The target is a DUF6869 domain-containing protein from Betaproteobacteria, and the sequence here may be just one domain of it. Its binding site is mostly helical, with aromatic and small side chains flanked by acidic ones. The starting design is a 63-residue minibinder with three helices.

Target sequence: MLHTDDQIVSGYYKHQQTQADEDFWAWEEVDELCHDLSSGLRITQKLIESAPSDWSLALIGAGPLEDLVYRFKLPAVNAIAAIAEKSERMQRAMRSVNIDEDQPALEVIWDALLNNYRGDVDAL

Starting design: MLTREELERIILRIVKEIRRDGIYSFKEILEVVGERVDDRGIPISPPSLRHIVAKVKKELRRQ

A model of the two together, with the target as the first chain:
């Protein structure tokens, strides 16, 4: 059965809350969408904008967001950075993303983005 | 120095061990895996742990 993005987002957060097998379908739908950069970013942005807490943002960062970076490398990083310029919630989720040690060039770029967002508060 | 693939392999092994002893919910599996990775000194954040356990669950359903 096909679900709308809104149904997937709602089910995803229900699964975060219940951890029940009957709600796992939404986690699987998000995982499937993240095999494509365009659809993965679309659903991940909607999840970020609807996140009910910082814990939920951390789960999105370490989940679908990290999967997109792992799978698509620099193209994903560039697209995420463009969104993060206008989204503090994206900036928060990015802090939970882990970059493997075998991707040092990507890690350098990612860390530079995060440092730039942190430094804005101290610049004044 | 554990990569994501290495972490996934370790957690898959732990989950398979747990399932030999019975049928467990996702929550119960997450709790036991969390204890075992802590006992082994494996550094992994709570959000990362939950994500990898979910990926392992999806993989085992395909078997």
């Amino acid at each position: 059965m096909l679900h709308t993005d809104d149904q997937i987002v709602s089910g995803y957060y229900k699964h975060q809350q219940t951890q029940a097998d009957e709600d796992f379908w939404a986690w699987e739908e998000v995982d499937e969408l993240c095999h494509d950069l365009s659809s993965g970013l679309r659903i991940t942005q909607k999840l970020i904008e609807s996140a009910p807490s910082d814990w939920s943002l951390a789960l999105i960062g370490a989940g679908p967001l990290e999967d997109l970076v792992y799978r698509f490398k620099l193209p994903a990083v560039n697209a995420i950075a463009a969104i993060a310029e206008k989204s503090e919630r994206m900036q928060r989720a990015m802090r939970s993303v882990n970059i493997d040690e075998d991707q040092p060039a990507l890690e350098v770029i990612w860390d530079a983005l995060l440092n730039n967002y942190r430094g804005d508060v101290d610049a004044l | 120095m554990l990569t994501r693939e290495e972490l996934e392999r370790i957690i898959l092994r732990i989950v398979k061990e747990i399932r030999r002893d019975g049928i467990y919910s996702f929550k119960e599996i997450l709790e036991v895996v969390g204890e075992r990775v802590d006992d082994r000194g494996i550094p992994i954040s709570p959000p990362s742990l939950r994500h990898i356990v979910a990926k392992v669950k999806k993989e085992l359903r395909r078997q």

Every structure, and every verdict on whether binding rises, falls or holds, comes from computation rather than measurement. Each step is compared with the baseline, the best design so far. Mutated residues always belong to the binder, and the residues they touch to the target.

## Step 1: Glu5, Phe26, Ala54, Lys55

Q: Glu5 has no steady contact, Phe26 touches the target's His15 and Gln19, Ala54 meets Phe24 and Trp27, and Lys55 lies on Trp27 while pairing with Asp31 and Asp67. Going by predicted binding, would I regret ordering Glu5→Val, Phe26→Leu, Ala54→Ile and Lys55→Trp together?

A: Probably; predicted binding gets much worse. No reliable complex emerges. Losing the lysine's salt bridges may contribute, but the mutations cannot be separated.

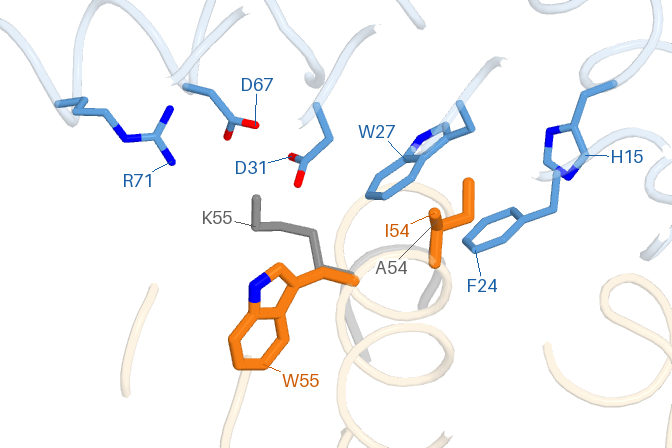
Lys55→Trp and Ala54→Ile, overlaid on the earlier pose near target Phe24, Trp27, Asp31 and Asp67, with old side chains gray, new ones orange and target residues blue. Here and below, any dashes link polar atoms that lie close in one sampled model; a bond that most other predictions lack is treated as absent in the text.

## Step 2: Arg4, Lys27, Arg50, His51

Q: Arg4 pairs with the target's Glu66 and Asp67, Lys27 touches Gln19, Arg50 hydrogen-bonds to the Gln16 backbone, and His51 to Asp67. Is the predicted effect of Arg4→Tyr, Lys27→Asn, Arg50→Phe and His51→Phe enhancing, neutral or detrimental?

A: Strongly detrimental. The binder finds no dependable placement, perhaps because so much positive charge is removed opposite an acidic surface.

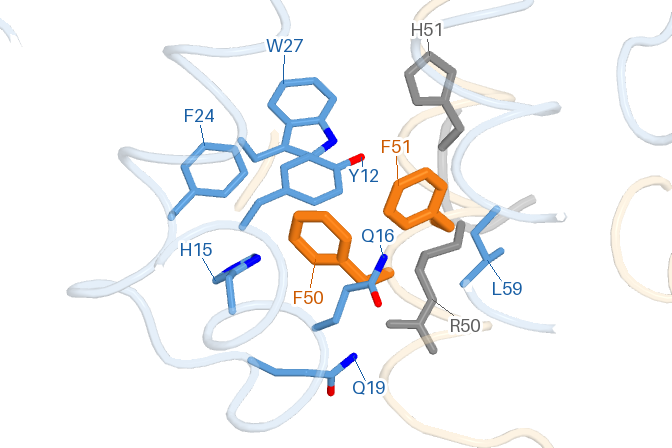
His51→Phe and Arg50→Phe near target Tyr12, Gln16, Trp27 and Leu59.

## Step 3: His51

Q: Besides bonding to the target's Asp67, His51 nestles against Trp27, Ala62 and Gly63. Is the His51→Gln variant predicted to be a poorer binder than the baseline?

A: Yes, it is predicted to be far poorer, with no trustworthy binding mode. Glutamine can also hydrogen-bond, but this design appears to depend on the ring's fit or its link to Asp67.

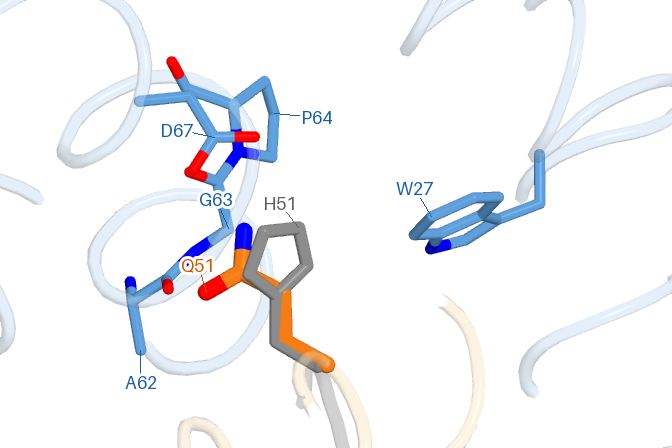
His51→Gln, overlaid on the earlier pose near target Trp27, Gly63 and Asp67.

## Step 4: Pro47, Arg50, Lys55, Lys58

Q: Pro47 rests on the target's Trp55, Ala58 and Leu59, and Arg50 also touches Leu59. Lys55 pairs with Asp31 and Asp67, and Lys58 with Asp31 and Glu32. Would a variant with Pro47→Lys, Arg50→Tyr, Lys55→Leu and Lys58→Gln be expected to outcompete the baseline?

A: No, it would plausibly lose by a wide margin. Its placement is uncertain. The mutations put charge against a hydrophobic patch and remove it beside acids, and either could hurt.

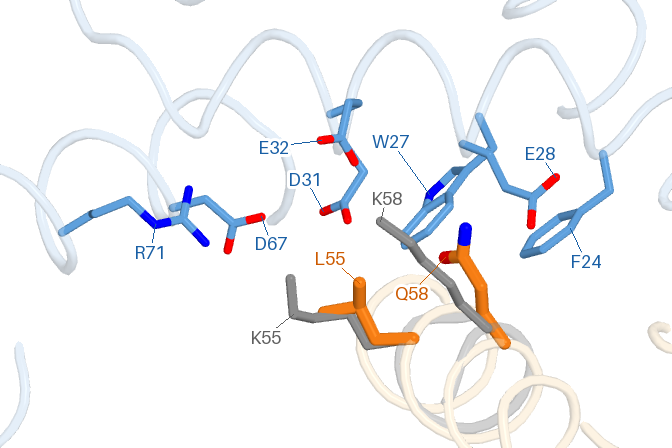
Lys58→Gln and Lys55→Leu, overlaid on the earlier pose near target Asp31, Glu32 and Asp67.

## Step 5: Ser48

Q: Ser48, on the third helix, hydrogen-bonds to Asn98 in a target loop. Would the Ser48→Arg variant be expected to bind less well than the baseline?

A: No; better binding is expected. Arg48 stays against Asn98 and forms salt bridges with Glu66 and Asp100, although binder Lys55 loses its pairing with Asp31. The long, positive side chain probably helps by reaching acids that serine cannot. This variant becomes the baseline.

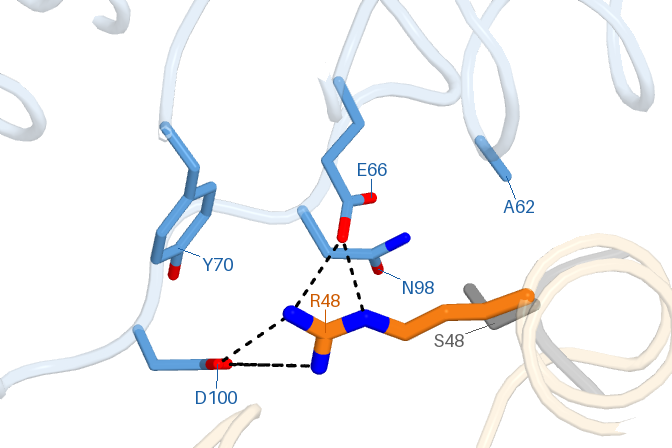
Ser48→Arg near target Glu66, Asn98 and Asp100.

## Step 6: Arg4, Lys55, Lys58, Arg61

Q: Arg4 pairs with the target's Glu66 and Asp67, Lys55 with Asp67, Lys58 with Asp31 and Glu32, and Arg61 with Glu28. Do the predictions suggest I would regret ordering Arg4→Gln, Lys55→Asn, Lys58→Asn and Arg61→Ala?

A: Yes; predicted binding falls sharply, and no convincing complex forms. Each mutation removes a positive charge facing an acid, so their combined loss is the likely cause.

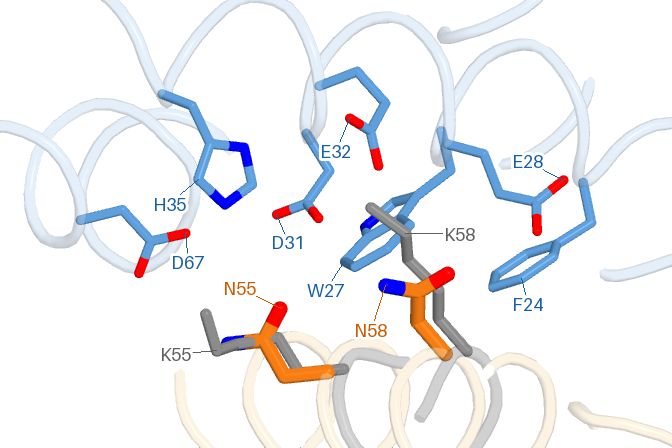
Lys58→Asn and Lys55→Asn, overlaid on the earlier pose near target Asp31, Glu32 and Asp67.

## Step 7: Arg4

Q: From the first helix, Arg4 pairs with the target's Glu66 and Asp67, leans on Tyr70 and makes a backbone hydrogen bond to Asp100. How would you classify the effect of Arg4→Ser on computed affinity?

A: Strongly detrimental. Ser4 keeps the backbone bond and adds another hydrogen bond to Asp100, but the salt bridges and Tyr70 contact vanish. Binder Pro47 and His51 also leave Ala62. Arginine's reach and charge seem to anchor this side of the interface.

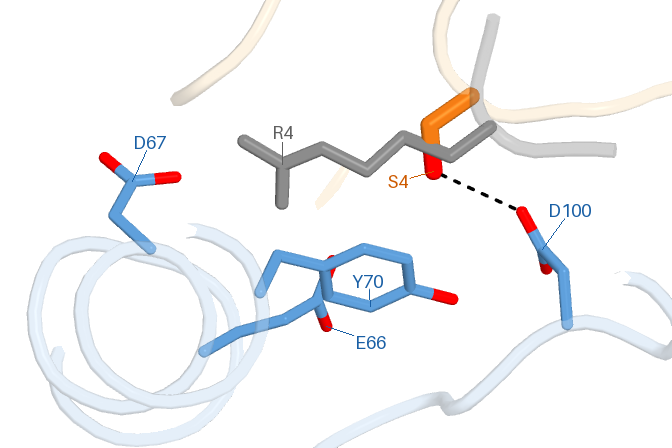
Arg4→Ser near target Glu66, Asp67, Tyr70 and Asp100.

## Step 8: Gly34, Ala54

Q: Gly34, in the second helix, has no steady contact, while Ala54 sits against the target's Phe24 and Trp27. With Gly34→Ala and Ala54→His, is the design a poorer binder in the model?

A: No, it is predicted to be a better one. His54 keeps those aromatic neighbors, reaches His15 and hydrogen-bonds to Gln19 and Trp27, though binder Phe26 loses its contacts. Ala34 stays off the target but may steady its helix, so the credit cannot be assigned. Both mutations enter the baseline.

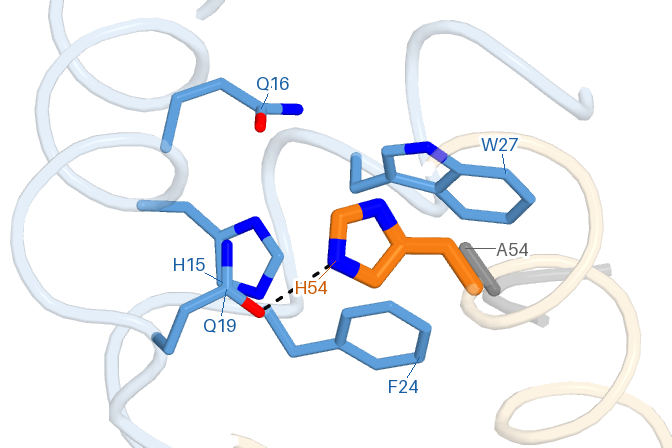
Ala54→His near target His15, Gln19, Phe24 and Trp27.

## Step 9: His51, Lys57

Q: His51 touches the target's Trp27 and Gly63 and bonds to Asp67; Lys57 pairs with Asp21 and lies on Phe24. Would His51→Gln with Lys57→Phe be expected to outcompete the baseline?

A: Plausibly not; they look evenly matched. Gln51 trades Asp67 for hydrogen bonds to Tyr12, Trp27 and the Leu59 backbone. Phe57 gives up the salt bridge but rests against Asp21 and Phe24. Gains and losses seem to cancel, and the baseline stays.

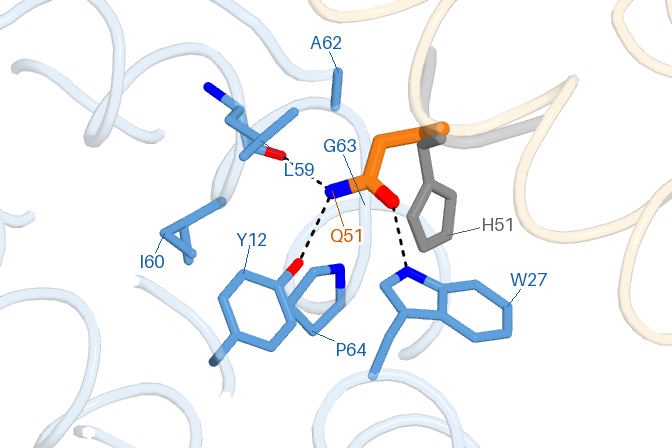
His51→Gln near target Tyr12, Trp27 and Leu59.

## Step 10: His51

Q: The baseline still has His51 bonded to the target's Asp67. Would a variant with His51→Gln alone be expected to bind less well?

A: Yes, weaker binding is predicted, though the complex holds, unlike in step 3. Gln51 makes the same hydrogen bonds as in step 9, which apparently do not repay the histidine's loss. Only position 57 differs between steps 9 and 10, suggesting that Phe57 made up the deficit.

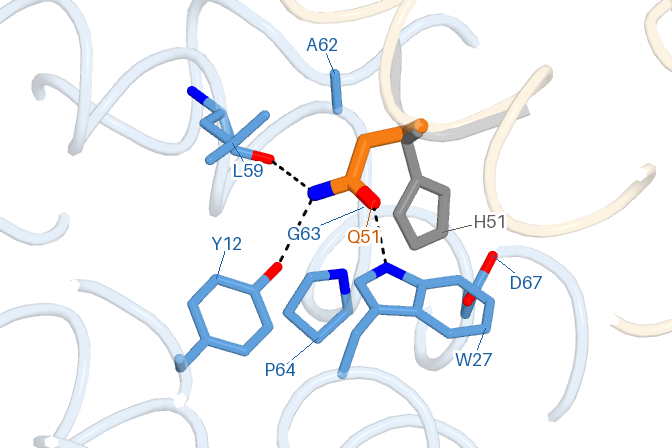
His51→Gln near target Tyr12, Trp27, Leu59 and Asp67.

## Step 11: Leu30, Arg48, Arg50, Lys57

Q: Leu30 touches the target's Gln19, Arg48 pairs with Glu66, Arg50 bonds to Gln16, and Lys57 pairs with Asp21. On predicted binding, are Leu30→Val, Arg48→Asn, Arg50→Met and Lys57→Tyr an order I would regret?

A: Probably; predicted binding is much worse. The binder shifts to another pose, with Val30 and Met50 on Trp55 and Tyr57 bonded to His15 and Gln19. Asn48 retains only Asn98. The lost salt bridges may have helped fix the orientation.

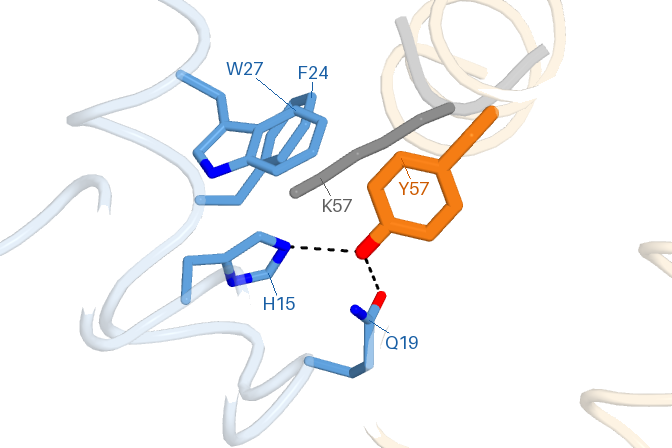
Lys57→Tyr, with the old binder overlaid on the new pose, near target His15, Gln19, Phe24 and Trp27.

## Step 12: Leu2

Q: Leu2, in the binder's opening loop, has no steady contact. Is Leu2→Tyr enhancing, neutral or detrimental for modelled affinity?

A: Neutral. Tyr2 merely grazes the target's Asp100, and this position is probably too peripheral to matter much. The baseline keeps leucine.

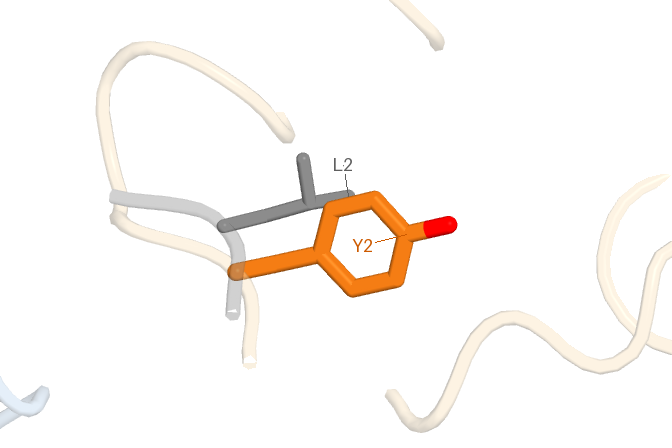
Leu2→Tyr, with no target residue close enough to be drawn.

## Step 13: Arg4, Lys58

Q: Arg4 pairs with the target's Glu66 and Asp67, while Lys58 crosses Phe24 and Trp27 to reach Asp31 and Glu32. Do Arg4→His and Lys58→Ile make a poorer predicted binder?

A: Yes, far poorer, with no reliable docking. Histidine is short and mostly uncharged, and isoleucine cannot form salt bridges. Given step 7, losing Arg4 might be enough on its own.

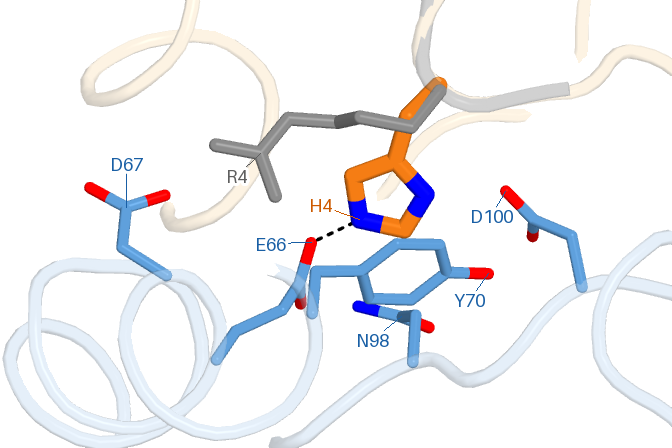
Arg4→His near target Glu66, Asp67 and Tyr70.

## Step 14: Pro47, Lys58

Q: Pro47 fits against the target's Trp55, Ala58, Leu59 and Ala62, and Lys58 pairs with Asp31 and Glu32. Would Pro47→Glu with Lys58→Arg be expected to outcompete the baseline?

A: No, plausibly it would lose. Arg58 preserves the salt bridges, whereas Glu47 keeps only Ala58 and Leu59, and binder Pro46 also slips off Trp55. A charge on this hydrophobic patch is the likelier culprit, though it is not tested alone.

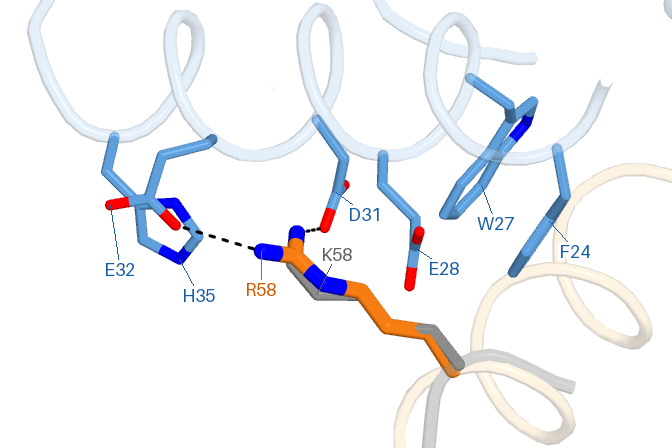
Lys58→Arg near target Trp27, Asp31 and Glu32.

## Step 15: Met1, Pro47, Lys55, Arg62

Q: Met1 touches the target's Glu101, Pro47 sits by Trp55 and Leu59, Lys55 pairs with Asp31 and Asp67, and Arg62 with Glu32. Would weaker binding be expected from Met1→Gln, Pro47→Leu, Lys55→Tyr and Arg62→Lys?

A: Yes, much weaker binding is predicted, and the complex is unresolved. Losing Lys55's charge or Pro47's rigid shape could be responsible.

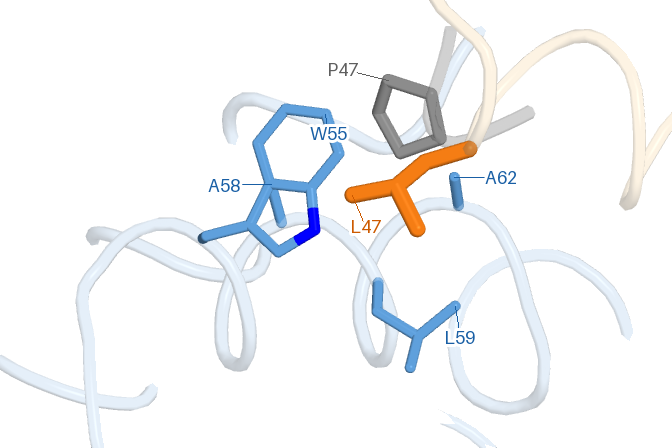
Pro47→Leu near target Trp55, Ala58, Leu59 and Ala62.

## Step 16: Thr3, His54

Q: Thr3 brushes the target's Asp100 and Asp102, and His54 hydrogen-bonds to Gln19 and Trp27. Judging by predicted binding, would I regret ordering Thr3→His with His54→Trp?

A: Very likely; the prediction is much worse. His3 lies along Asp100, Glu101 and Asp102. Trp54 keeps Phe24 and Trp27, but makes no hydrogen bonds and extends toward Glu28 and Asp31. Binder Pro46 leaves Trp55, hinting that the bulky ring disturbs how the helix sits.

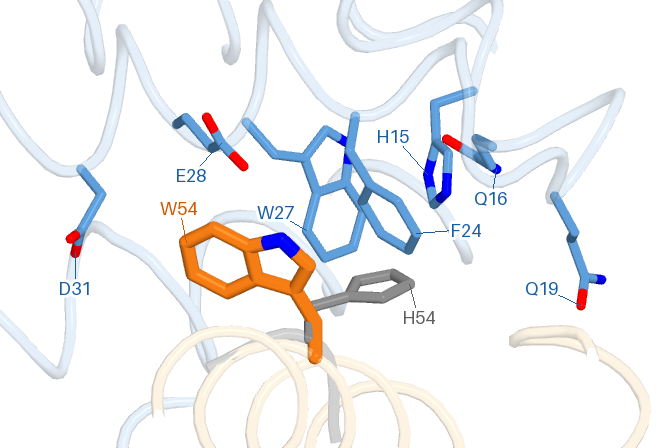
His54→Trp near target Phe24, Trp27, Glu28 and Asp31.

## Step 17: His51, His54

Q: His51 bonds to the target's Asp67 and His54 to Gln19, and both touch Trp27. How would you classify His51→Trp with His54→Glu for predicted affinity?

A: Strongly detrimental. Trp51 keeps the Asp67 bond and reaches Tyr12 and Pro64, while Glu54 holds Trp27 but loses Phe24 and Gln19. The contacts alone hardly explain so large a drop. Crowding at 51, or negative charge near an acidic target, may contribute.

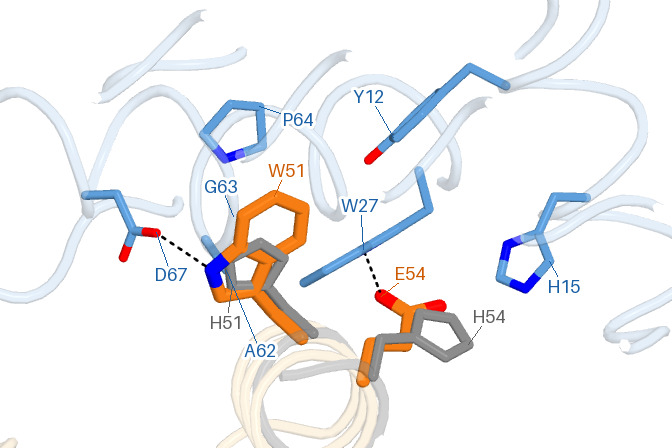
His51→Trp and His54→Glu near target Tyr12, His15, Trp27 and Asp67.

## Step 18: Arg50, His51, His54, Lys57

Q: Arg50 bonds to the target's Gln16 and touches Leu59, His51 bonds to Asp67, His54 to Gln19 and Trp27, and Lys57 pairs with Asp21. Do Arg50→Phe, His51→Gln, His54→Ala and Lys57→Phe give a poorer predicted binder?

A: No, it is predicted to be a better one. Phe50 settles against His15, Gln19 and Leu59, and Gln51 bonds to Tyr12, Trp27 and the Leu59 backbone. Ala54 and Phe57 meet Phe24, while binder Phe26 regains His15 and Gln19.

Relative to step 9, only Phe50 and Ala54 are new. Perhaps the small alanine leaves room for the ring, but neither is isolated. All four mutations enter the baseline.

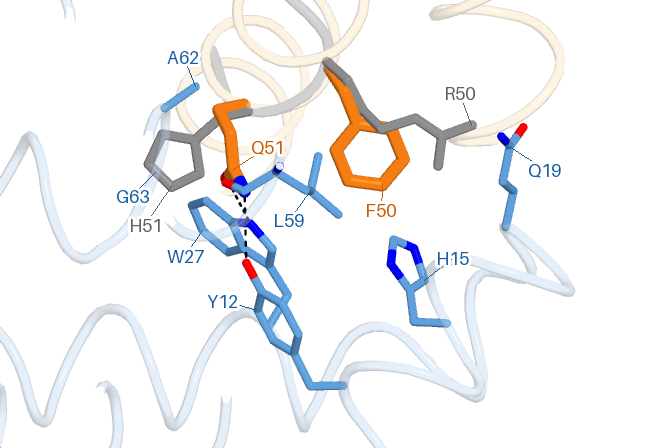
His51→Gln and Arg50→Phe near target Tyr12, His15, Gln19, Trp27 and Leu59.

## Step 19: Pro47, Phe50, Gln51, Lys55

Q: Pro47 and Phe50 both touch the target's Leu59, Gln51 bonds to Tyr12 and Trp27, and Lys55 pairs with Asp31 and Asp67. Would Pro47→Phe, Phe50→Trp, Gln51→Asp and Lys55→Tyr be expected to outcompete the baseline?

A: No, plausibly they would lose. Phe47 keeps proline's partners, and Trp50 exchanges His15 for Gln16. Asp51 loses the hydrogen bonds and sits near the like-charged Asp67, while Tyr55 only skims Trp27. Poorer charge matching is a likely cause.

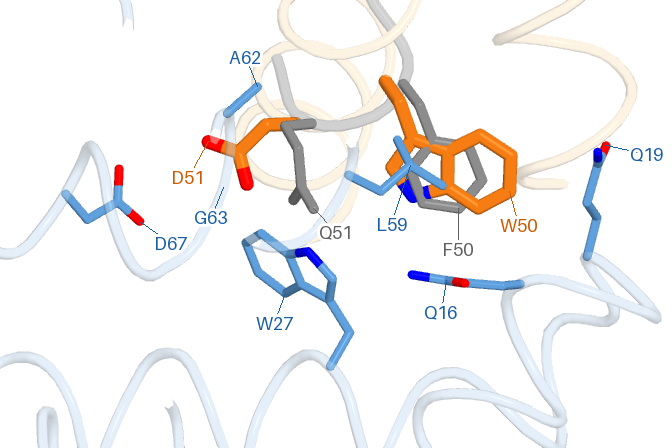
Gln51→Asp and Phe50→Trp near target Gln16, Gln19, Leu59 and Asp67.

## What the target wants

The best design comes from step 18. It carries Gly34→Ala, Ser48→Arg, Arg50→Phe, His51→Gln and Lys57→Phe, with position 54 back at alanine. It is predicted to bind far better than the start, through a confidently modelled interface.

Final design: MLTREELERIILRIVKEIRRDGIYSFKEILEVVAERVDDRGIPISPPRLFQIVAKVFKELRRQ

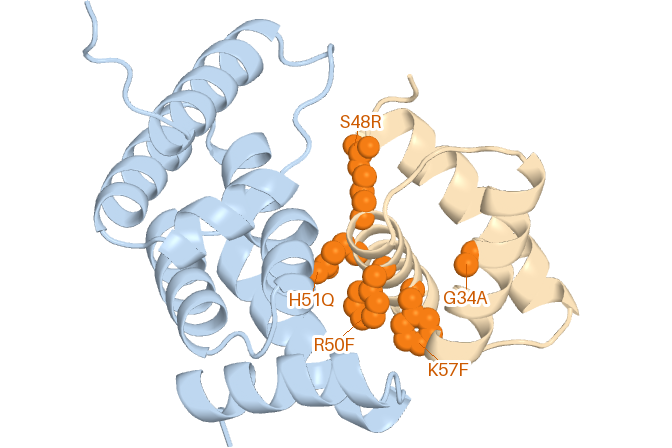
The whole final complex, with the target pale blue, the binder pale orange and side chains that differ from the start as orange spheres.

The predictions favor long, positive side chains facing the target's acids. Single mutations support binder Arg4, beside Glu66 and Asp67, and Arg48, within reach of Glu66 or Asp100. Binder Lys55 and Lys58 pair with Asp31, Glu32 and Asp67, and every variant that neutralizes either fares worse, though always alongside other mutations.

Between these charges, the predictions favor close, mostly nonpolar contact: binder Pro46 and Pro47 on the target's Trp55, Phe26 and Phe50 near His15 and Gln19, and Ala54 and Phe57 on Phe24. Position 51 suits a medium-sized hydrogen bonder, with glutamine succeeding only in the company of other changes. Position 54 accepts alanine or histidine, depending on its neighbors.

The predictions disfavor removing the anchoring charges, and also combinations that put acids at binder positions 47, 51 or 54, or tryptophan at 51 or 54.